Biochemist: The binder covers a patch of helices and a neighboring loop on a hemerythrin-like domain-containing protein from Micromonosporaceae.

The target is: MTTARQDVIDTLLGQHQQIKLLFAQVESATREHKQELFTELVATLAVHETVEQHLVHPLAERDLPDGPKVVPARLAEEDEARQALSALYAQGVADAGFDAQLAVLRDSVAAHAEAEEELEFLRLREVTDPAELARMEEVVRAAQLLAPSAAQPDAATGEARPLAGPPDEVFDRVRELLAQSAGEGGVRS

The starting minibinder, 65 residues long, is: SSEDLEKMKEAKRDLEEAIESDDDDEEEVKEQAAELIREAKRRGEEELAFEVFALLIKYLLKFFR

Predicted starting complex, target first:
């Protein structure tokens, strides 16, 4: 269990595993629990992808030789995942087609995660100042505080679910929080 | 409870003062903010959790180029 050092790449890899587990949990759940887990999946993806868009992808685009080629593809995949989540939300977890469409999204997200790991994460670890990776890790960990914990719920009646609702609104809320915290929008696009 | 909310708002003000201090302790700021976010979530205080989150992220991003 002891890690001598953990950087942002290790943390992001762990989040990819958490997301894979959460897809499986939604698929196997029924009724109210399925809805709760789907809400958690949406919030988890929204936080994870928005942090990548604010911290990781800009760094990769700037500092990797093929970043300007690789990053737009990842951004397109993230937008497609957001749209698929919205479609799933509109259908509802009880709809007969929900599980089939969820499985398609699961596979797409898994492929997307693999591409990020191979084309961005491992490459960034090689070229990025360790101090910068450590600071990024702190921001990523702080962002996780908004997402529900799948493993150890402090979920009692009355606990807030900040990041519930239609996926487009959830993603917009997270993006707004990070943009306000980061200052202006003088960012590359 | 209303009393719990006021205690959390007081903790947020304490955090803001610590952030503005010339000799702030980074580890203490991070720890205080994280605990307050967790407590606000546990107590159903969504907007407070967002406010403390914004403070923490803004603080951490000060150290980026």
């Amino acid at each position: 269990m002891t890690t001598a050092r953990q950087d942002v790449i290790d943390t992001l890899l762990g989040q990819h595993q958490q997301i894979k587990l959460l897809f499986a949990q939604v698929e196997s759940a029924t009724r109210e629990h399925k809805q709760e887990l789907f809400t958690e999946l949406v919030a988890t993806l929204a936080v994870h992808e928005t942090v990548e868009q604010h911290l990781v992808h800009p760094l990769a685009e700037r500092d990797l030789p093929d970043g300007p080629k690789v990053v737009p593809a990842r951004l397109a995949e993230e937008d497609e995942a957001r749209q698929a989540l919205s479609a799933l939300y509109a259908q509802g977890v009880a709809d007969a087609g929900f599980d089939a469409q969820l499985a398609v999204l699961r596979d797409s997200v898994a492929a997307h995660a693999e591409a990020e790991e191979e084309l961005e994460f491992l490459r960034l670890r090689e070229v990025t100042d360790p101090a910068e990776l450590a600071r990024m890790e702190e921001v990523v960990r702080a962002a996780q505080l908004l997402a529900p914990s799948a493993a150890q719920p402090d979920a009692a009646t009355g606990e807030a679910r900040p990041l519930a609702g239609p996926p487009d609104e959830v993603f917009d809320r997270v993006r707004e929080l990070l943009a306000q915290s980061a200052g202006e929008g003088g960012v590359r696009s | 409870s209303s009393e719990d909310l006021e205690k959390m708002k007081e903790a947020k003000r304490d955090l803001e003062e610590a952030i503005e201090s010339d000799d702030d302790d980074e580890e203490e700021v991070k720890e205080q903010a994280a605990e307050l976010i967790r407590e606000a979530k546990r107590r159903g205080e969504e907007e407070l959790a967002f406010e403390v989150f914004a403070l923490l992220i803004k603080y951490l991003l000060k150290f980026f180029r």

How do they meet?

Structural biologist: Binder helices 2 and 3 cover hydrophobic target residues, including V139, L146, L177 and L178, bordered by the charged R135, E138 and R173. Every structure and binding verdict here comes from computation, not experiment.

Biochemist: What does L61K/F64L do to the binder?

Structural biologist: L61 touches target A182, and F64 lies against R135 and M136. The mutant ranks higher and becomes the running best. K61 hydrogen-bonds to target H54 and the L178 backbone, while L64 adds V139. Either the polar anchor or the extra packing could be responsible.

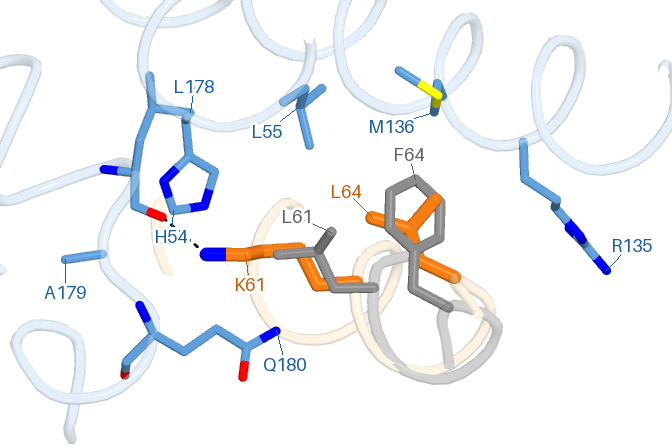
L61K/F64L near target H54, R135, M136 and L178, with old side chains gray, new ones orange and target residues blue. Dashes in these pictures mark polar contacts in a single prediction; the text follows the consensus of the predictions, so the two can differ.

Biochemist: And F53M/K61N/F63Q?

Structural biologist: F53 sits among target A143, L146, L177 and L178, K61 holds H54 and L178, and F63 meets R135. The combination is predicted to be deleterious. M53 still packs broadly, but N61 loses the hydrogen bonds and Q63 only grazes R135, which may explain the decline.

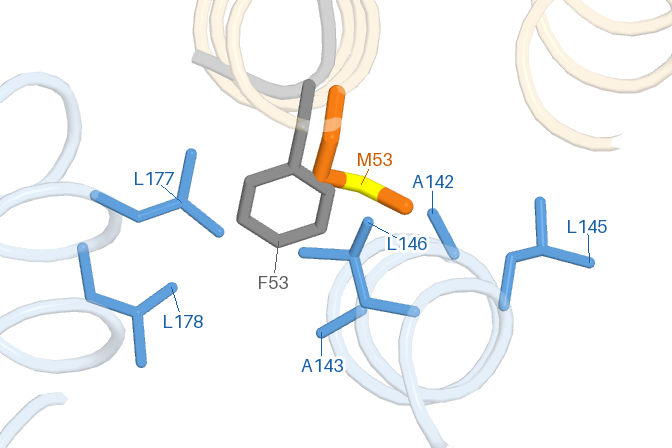
F53M among target A143, L146, L177 and L178.

Biochemist: What about G44L?

Structural biologist: This loop glycine skims target G158 and A160. The mutant ranks far lower. It cannot be placed reliably on the target; perhaps the turn needs glycine's flexibility or small size.

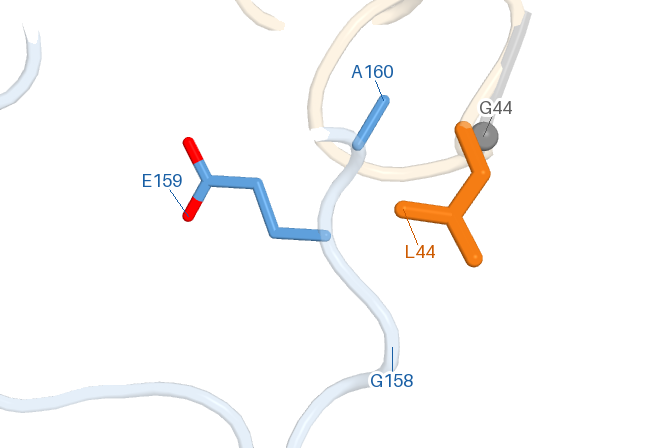
G44L laid onto the earlier pose, beside target G158, E159 and A160.

Biochemist: And G44S/F53Y/A54E?

Structural biologist: Besides that glycine, this changes F53 in the hydrophobic patch and A54, which brushes target L177. It is predicted to destabilize the complex greatly, again leaving the placement uncertain. Losing glycine is the common thread, though added polarity near the target's leucines could also hurt.

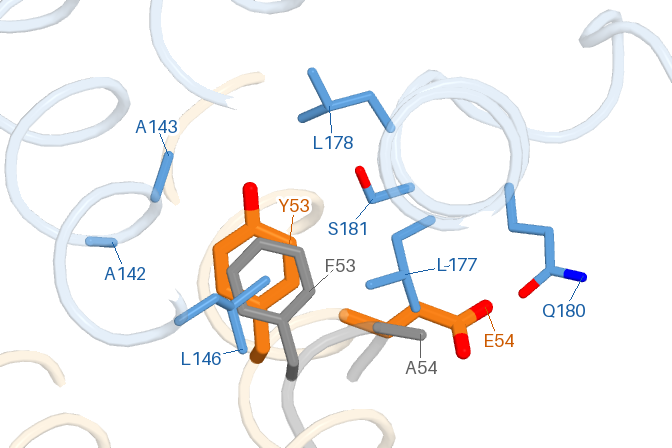
F53Y/A54E near target L146, L177 and L178.

Biochemist: How does K61F fare?

Structural biologist: It replaces the lysine bonded to target H54 and L178, and is inferior by the score. F61 reaches L55 and V139, but those hydrogen bonds disappear, as does binder E47's salt bridge to target R173. The new packing apparently cannot compensate.

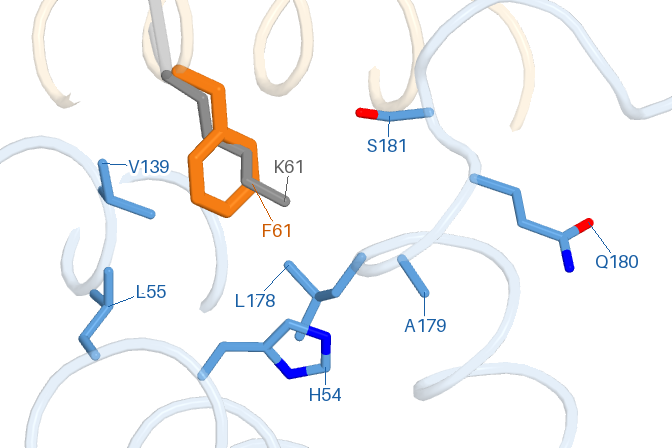
K61F beside target H54, L55, V139 and L178.

Biochemist: What happens with A34V/I37L/E46K?

Structural biologist: A34 and I37 rest on target L145, and E46 on P162. The set is predicted to be neutral, so it is not kept. The pose shifts: L37 adds target A142 and K46 meets L163, while binder K41 loses its hydrogen bonds. Gains and losses may cancel.

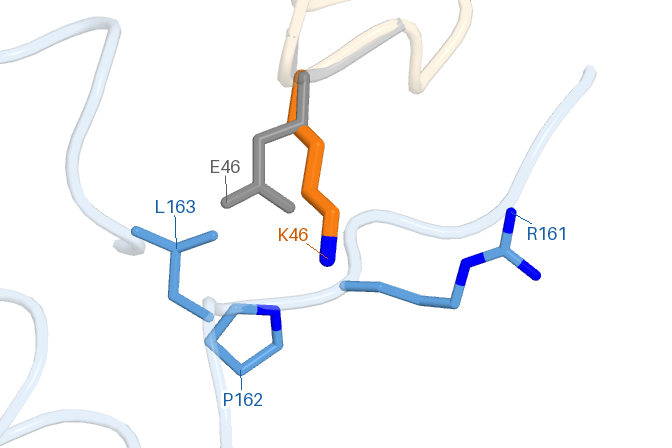
E46K near target R161, P162 and L163, with the old binder laid onto the new pose.

Biochemist: And K30F?

Structural biologist: K30 forms a salt bridge with target E138. The mutation is predicted to strengthen binding and joins the running best. F30 lies against target R135, E138 and V139, and the binder shifts, bringing its R38 onto L145 and its K41 onto L146. A ring covering the carbon portions of those side chains seems to suit this edge better than an exposed charge pair.

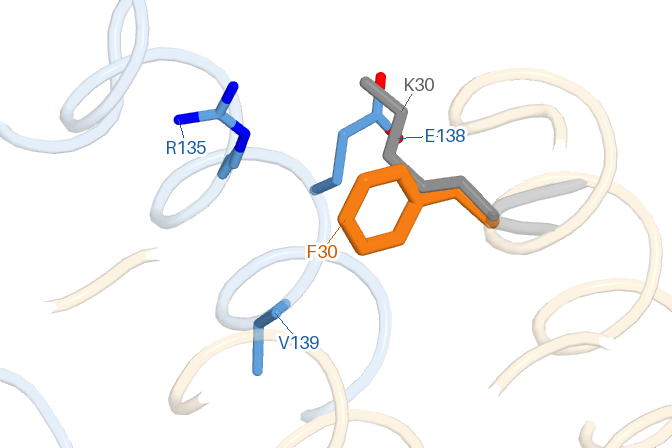
K30F beside target R135, E138 and V139, with the old binder laid onto the new pose.

Biochemist: What about F50Y/E51S/F53V?

Structural biologist: F50 is surrounded by target V47, L146, L163, V174, L177 and L178. E51 touches S181, and F53 spans a patch including V139, A143, L146 and L178. The mutant is superior by the score and becomes the running best. Y50 keeps the same neighbors, S51 has no lasting contact, and V53 retains A143, L146 and L178. A smaller residue at 53 might ease the fit, but no single mutation can take the credit.

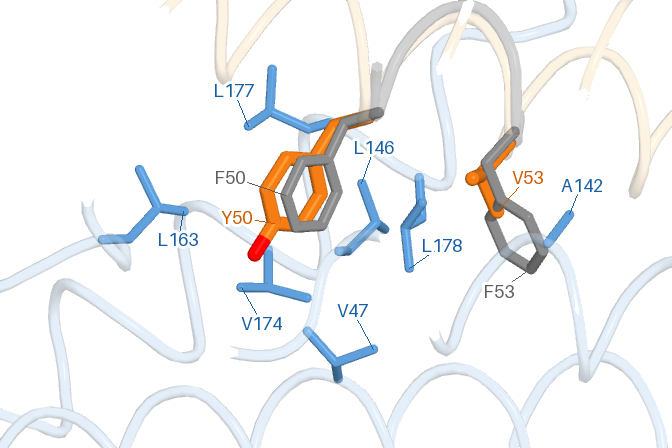
F50Y/F53V among target V47, L146, L163, V174, L177 and L178.

Biochemist: How about K41W/A54L?

Structural biologist: K41 leans on target L146 and hydrogen-bonds to its backbone, while A54 touches L178. The pair is predicted to weaken binding. W41 spreads over target P148, A160 and R161, and L54 adds A179 and Q180. The lost bond to L146, or crowding, may outweigh these additions.

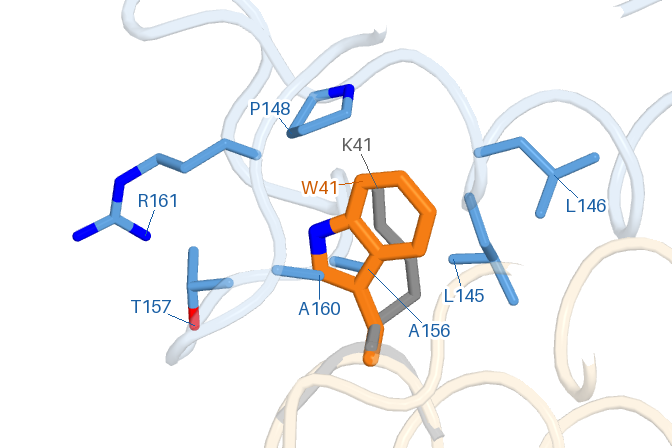
K41W near target L146, P148, A160 and R161.

Biochemist: And K41Q/E46P?

Structural biologist: K41 bonds to the target backbone at L146, and E46 at R161. The mutant ranks about level and is not adopted. Q41 bonds to the backbone of both L145 and L146, plausibly standing in for lysine, while P46 makes no steady contact.

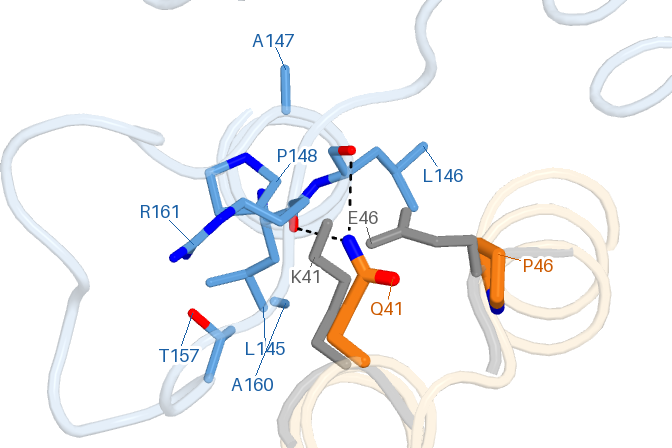
K41Q/E46P near target L145, L146, T157 and R161.

Biochemist: What does E26R/E46P do?

Structural biologist: E26 pairs with target R135, and E46 holds R161. The change is predicted to be neutral, leaving the running best in place. In a shifted pose, R26 pairs with target E138 and P46 touches A160. One salt bridge seemingly replaces another.

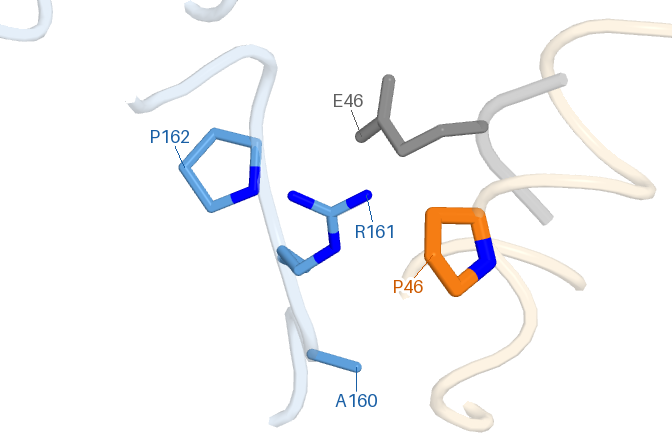
E46P beside target A160, R161 and P162.

Biochemist: And R43Y/A49S/I57W?

Structural biologist: R43 and A49 only graze target E159 and L146, respectively, while I57 rests on H54. This mutant ranks lower. Y43 and S49 have no stable partners, although W57 reaches widely, including to target V51, L55 and L178. The contacts do not explain the decline.

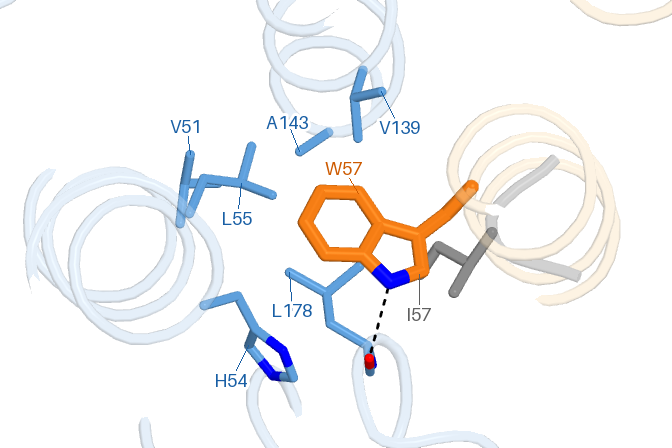
I57W among target V51, H54, L55 and L178, with the old binder laid onto the new pose.

Biochemist: How does D22G/K41Q compare?

Structural biologist: D22 is a loop residue without a steady target partner, and K41 holds L146. The mutant is equivalent by the score and is not retained. G22 stays unengaged, and Q41 again bonds to the L145 and L146 backbone, suggesting that this position needs no positive charge.

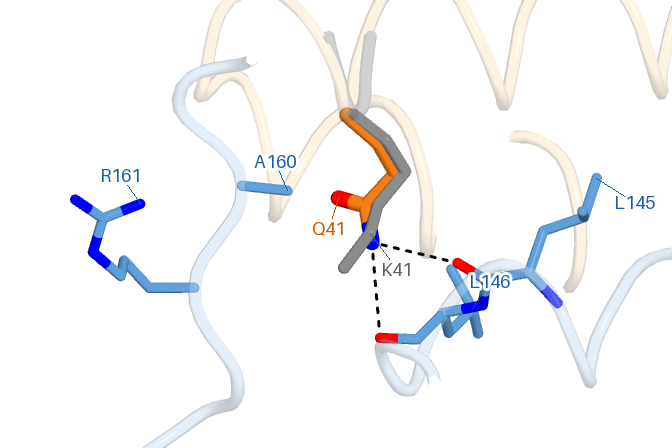
K41Q beside target L145, L146 and A160.

Biochemist: What about D24A?

Structural biologist: D24, also in a loop, makes no persistent target contact. The mutation is predicted to be neutral and is left out. Binder K58 gains target Q180, but A24 remains off the interface, probably why little changes.

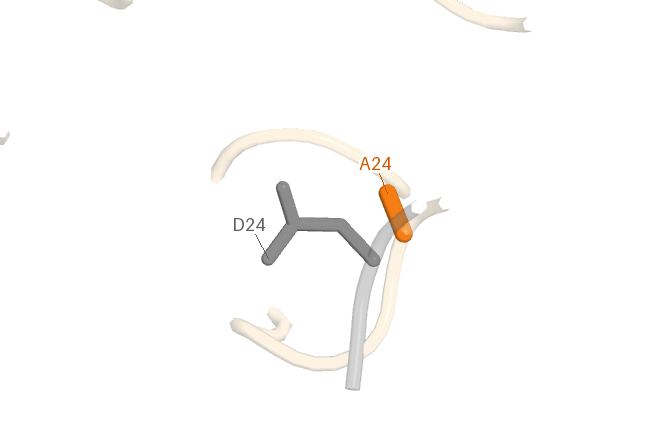
D24A, with no target residue close enough to draw.

Biochemist: And E26R alone?

Structural biologist: It removes the glutamate paired with target R135. The ranking is essentially unchanged, and the running best stands. The binder shifts and R26 pairs with target E138, so this edge appears to accommodate either charge.

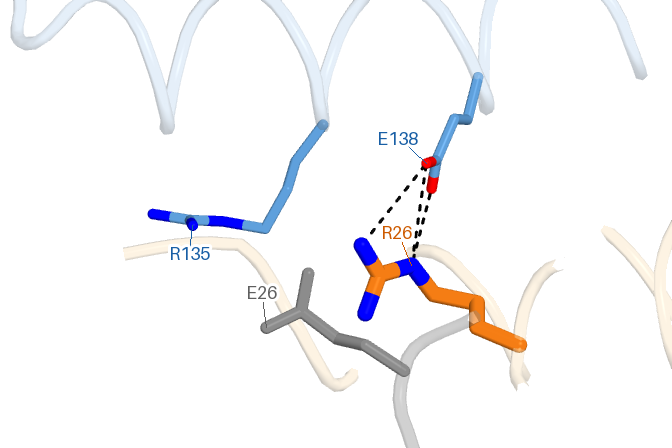
E26R near target R135 and E138.

Biochemist: What happens with E16D/F30P/K58D?

Structural biologist: E16 has no regular target contact, F30 covers E138, and K58 meets S181. The set is predicted to destabilize the complex. D16 stays unengaged and P30 still touches E138, but D58 only brushes S181 and A182. Proline may distort helix 2, though its effect is not isolated.

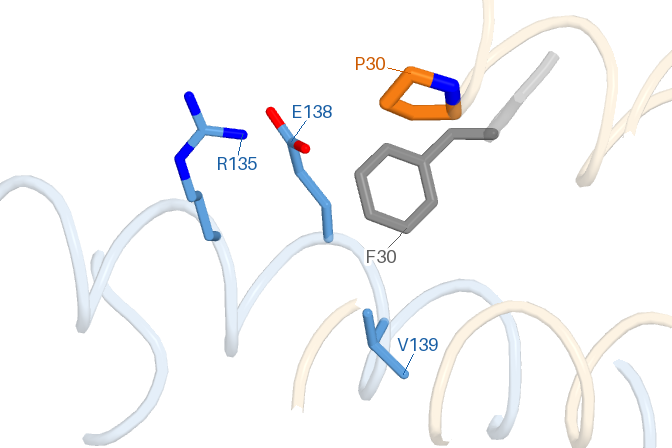
F30P beside target R135, E138 and V139.

Biochemist: And R42Y/Y50Q/L64Y?

Structural biologist: R42 skims target T157, Y50 fills the hydrophobic pocket, and L64 touches E132. The mutant is far inferior by the score. Q50 keeps only target L146 and L177, and binder E47 loses its bridge to R173. Y42 has no steady partner, while Y64 adds target R62 and M136. Removing the ring from the pocket is the likeliest cause.

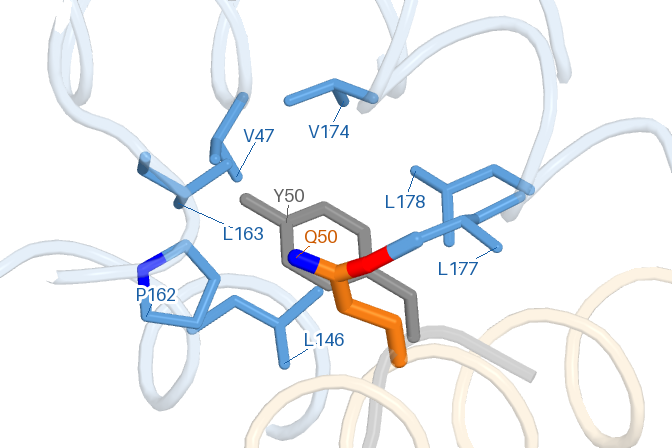
Y50Q among target V47, L146, L163, V174, L177 and L178.

Biochemist: How about E46V/L56A?

Structural biologist: E46 bonds to the target's R161 backbone, and L56 lies on V139. The pair is predicted to be strongly deleterious. V46 meets target A160, A56 still touches V139, and binder K41 moves from L146 to L145. Since other replacements of E46 are tolerated, I suspect the loss of leucine's bulk, though valine could contribute.

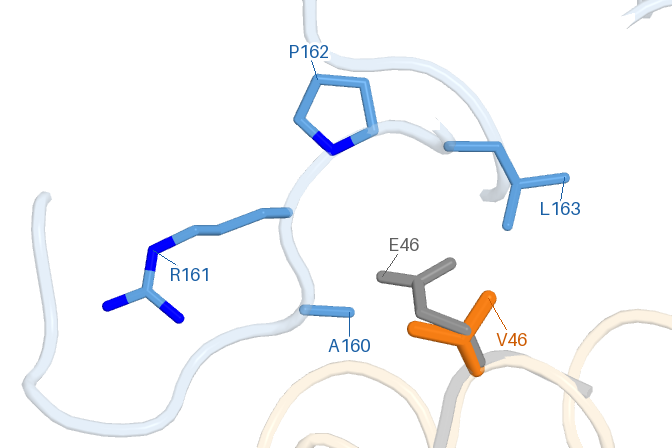
E46V near target A160, R161, P162 and L163.

Biochemist: Which design ranks highest overall?

Structural biologist: The one carrying K30F/F50Y/E51S/F53V/L61K/F64L. It ranks far higher than the start, and its interface is predicted with confidence.

Its sequence is: SSEDLEKMKEAKRDLEEAIESDDDDEEEVFEQAAELIREAKRRGEEELAYSVVALLIKYLKKFLR

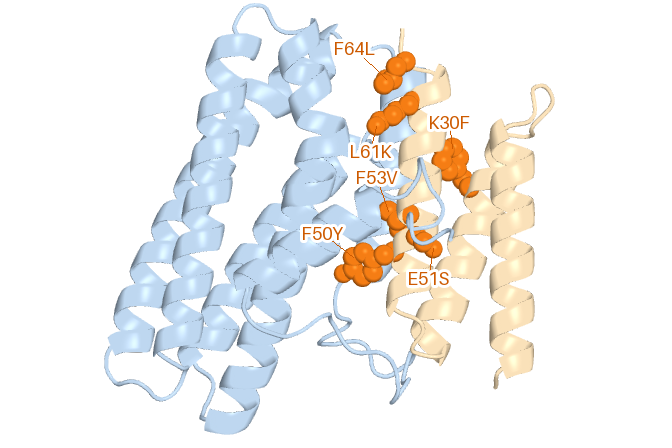
The whole final complex, with the target pale blue, the binder pale orange and side chains that differ from the start as orange spheres.

Biochemist: So what does this target want from a binder?

Structural biologist: The predictions favor a hydrophobic face on helix 3: an aromatic residue at 50 in the pocket around target L146, V174 and L178, a nonpolar one at 53, where valine suffices, and leucines at 56 and 60 over target V139. On helix 2, they favor phenylalanine at 30 against target E138 and a slender hydrogen-bond donor, lysine or glutamine, at 41.

At the rim, binder E47 pairs with target R173, while position 26 accepts either charge. Lysine is preferred to phenylalanine at 61, although its early hydrogen bonds do not persist in the final model.

The predictions argue against replacing binder G44. Less certainly, because these mutations come in groups, they disfavor proline at 30, glutamine at 50, alanine at 56, and extra bulk at 41, 54 or 57, even when it touches more of the target.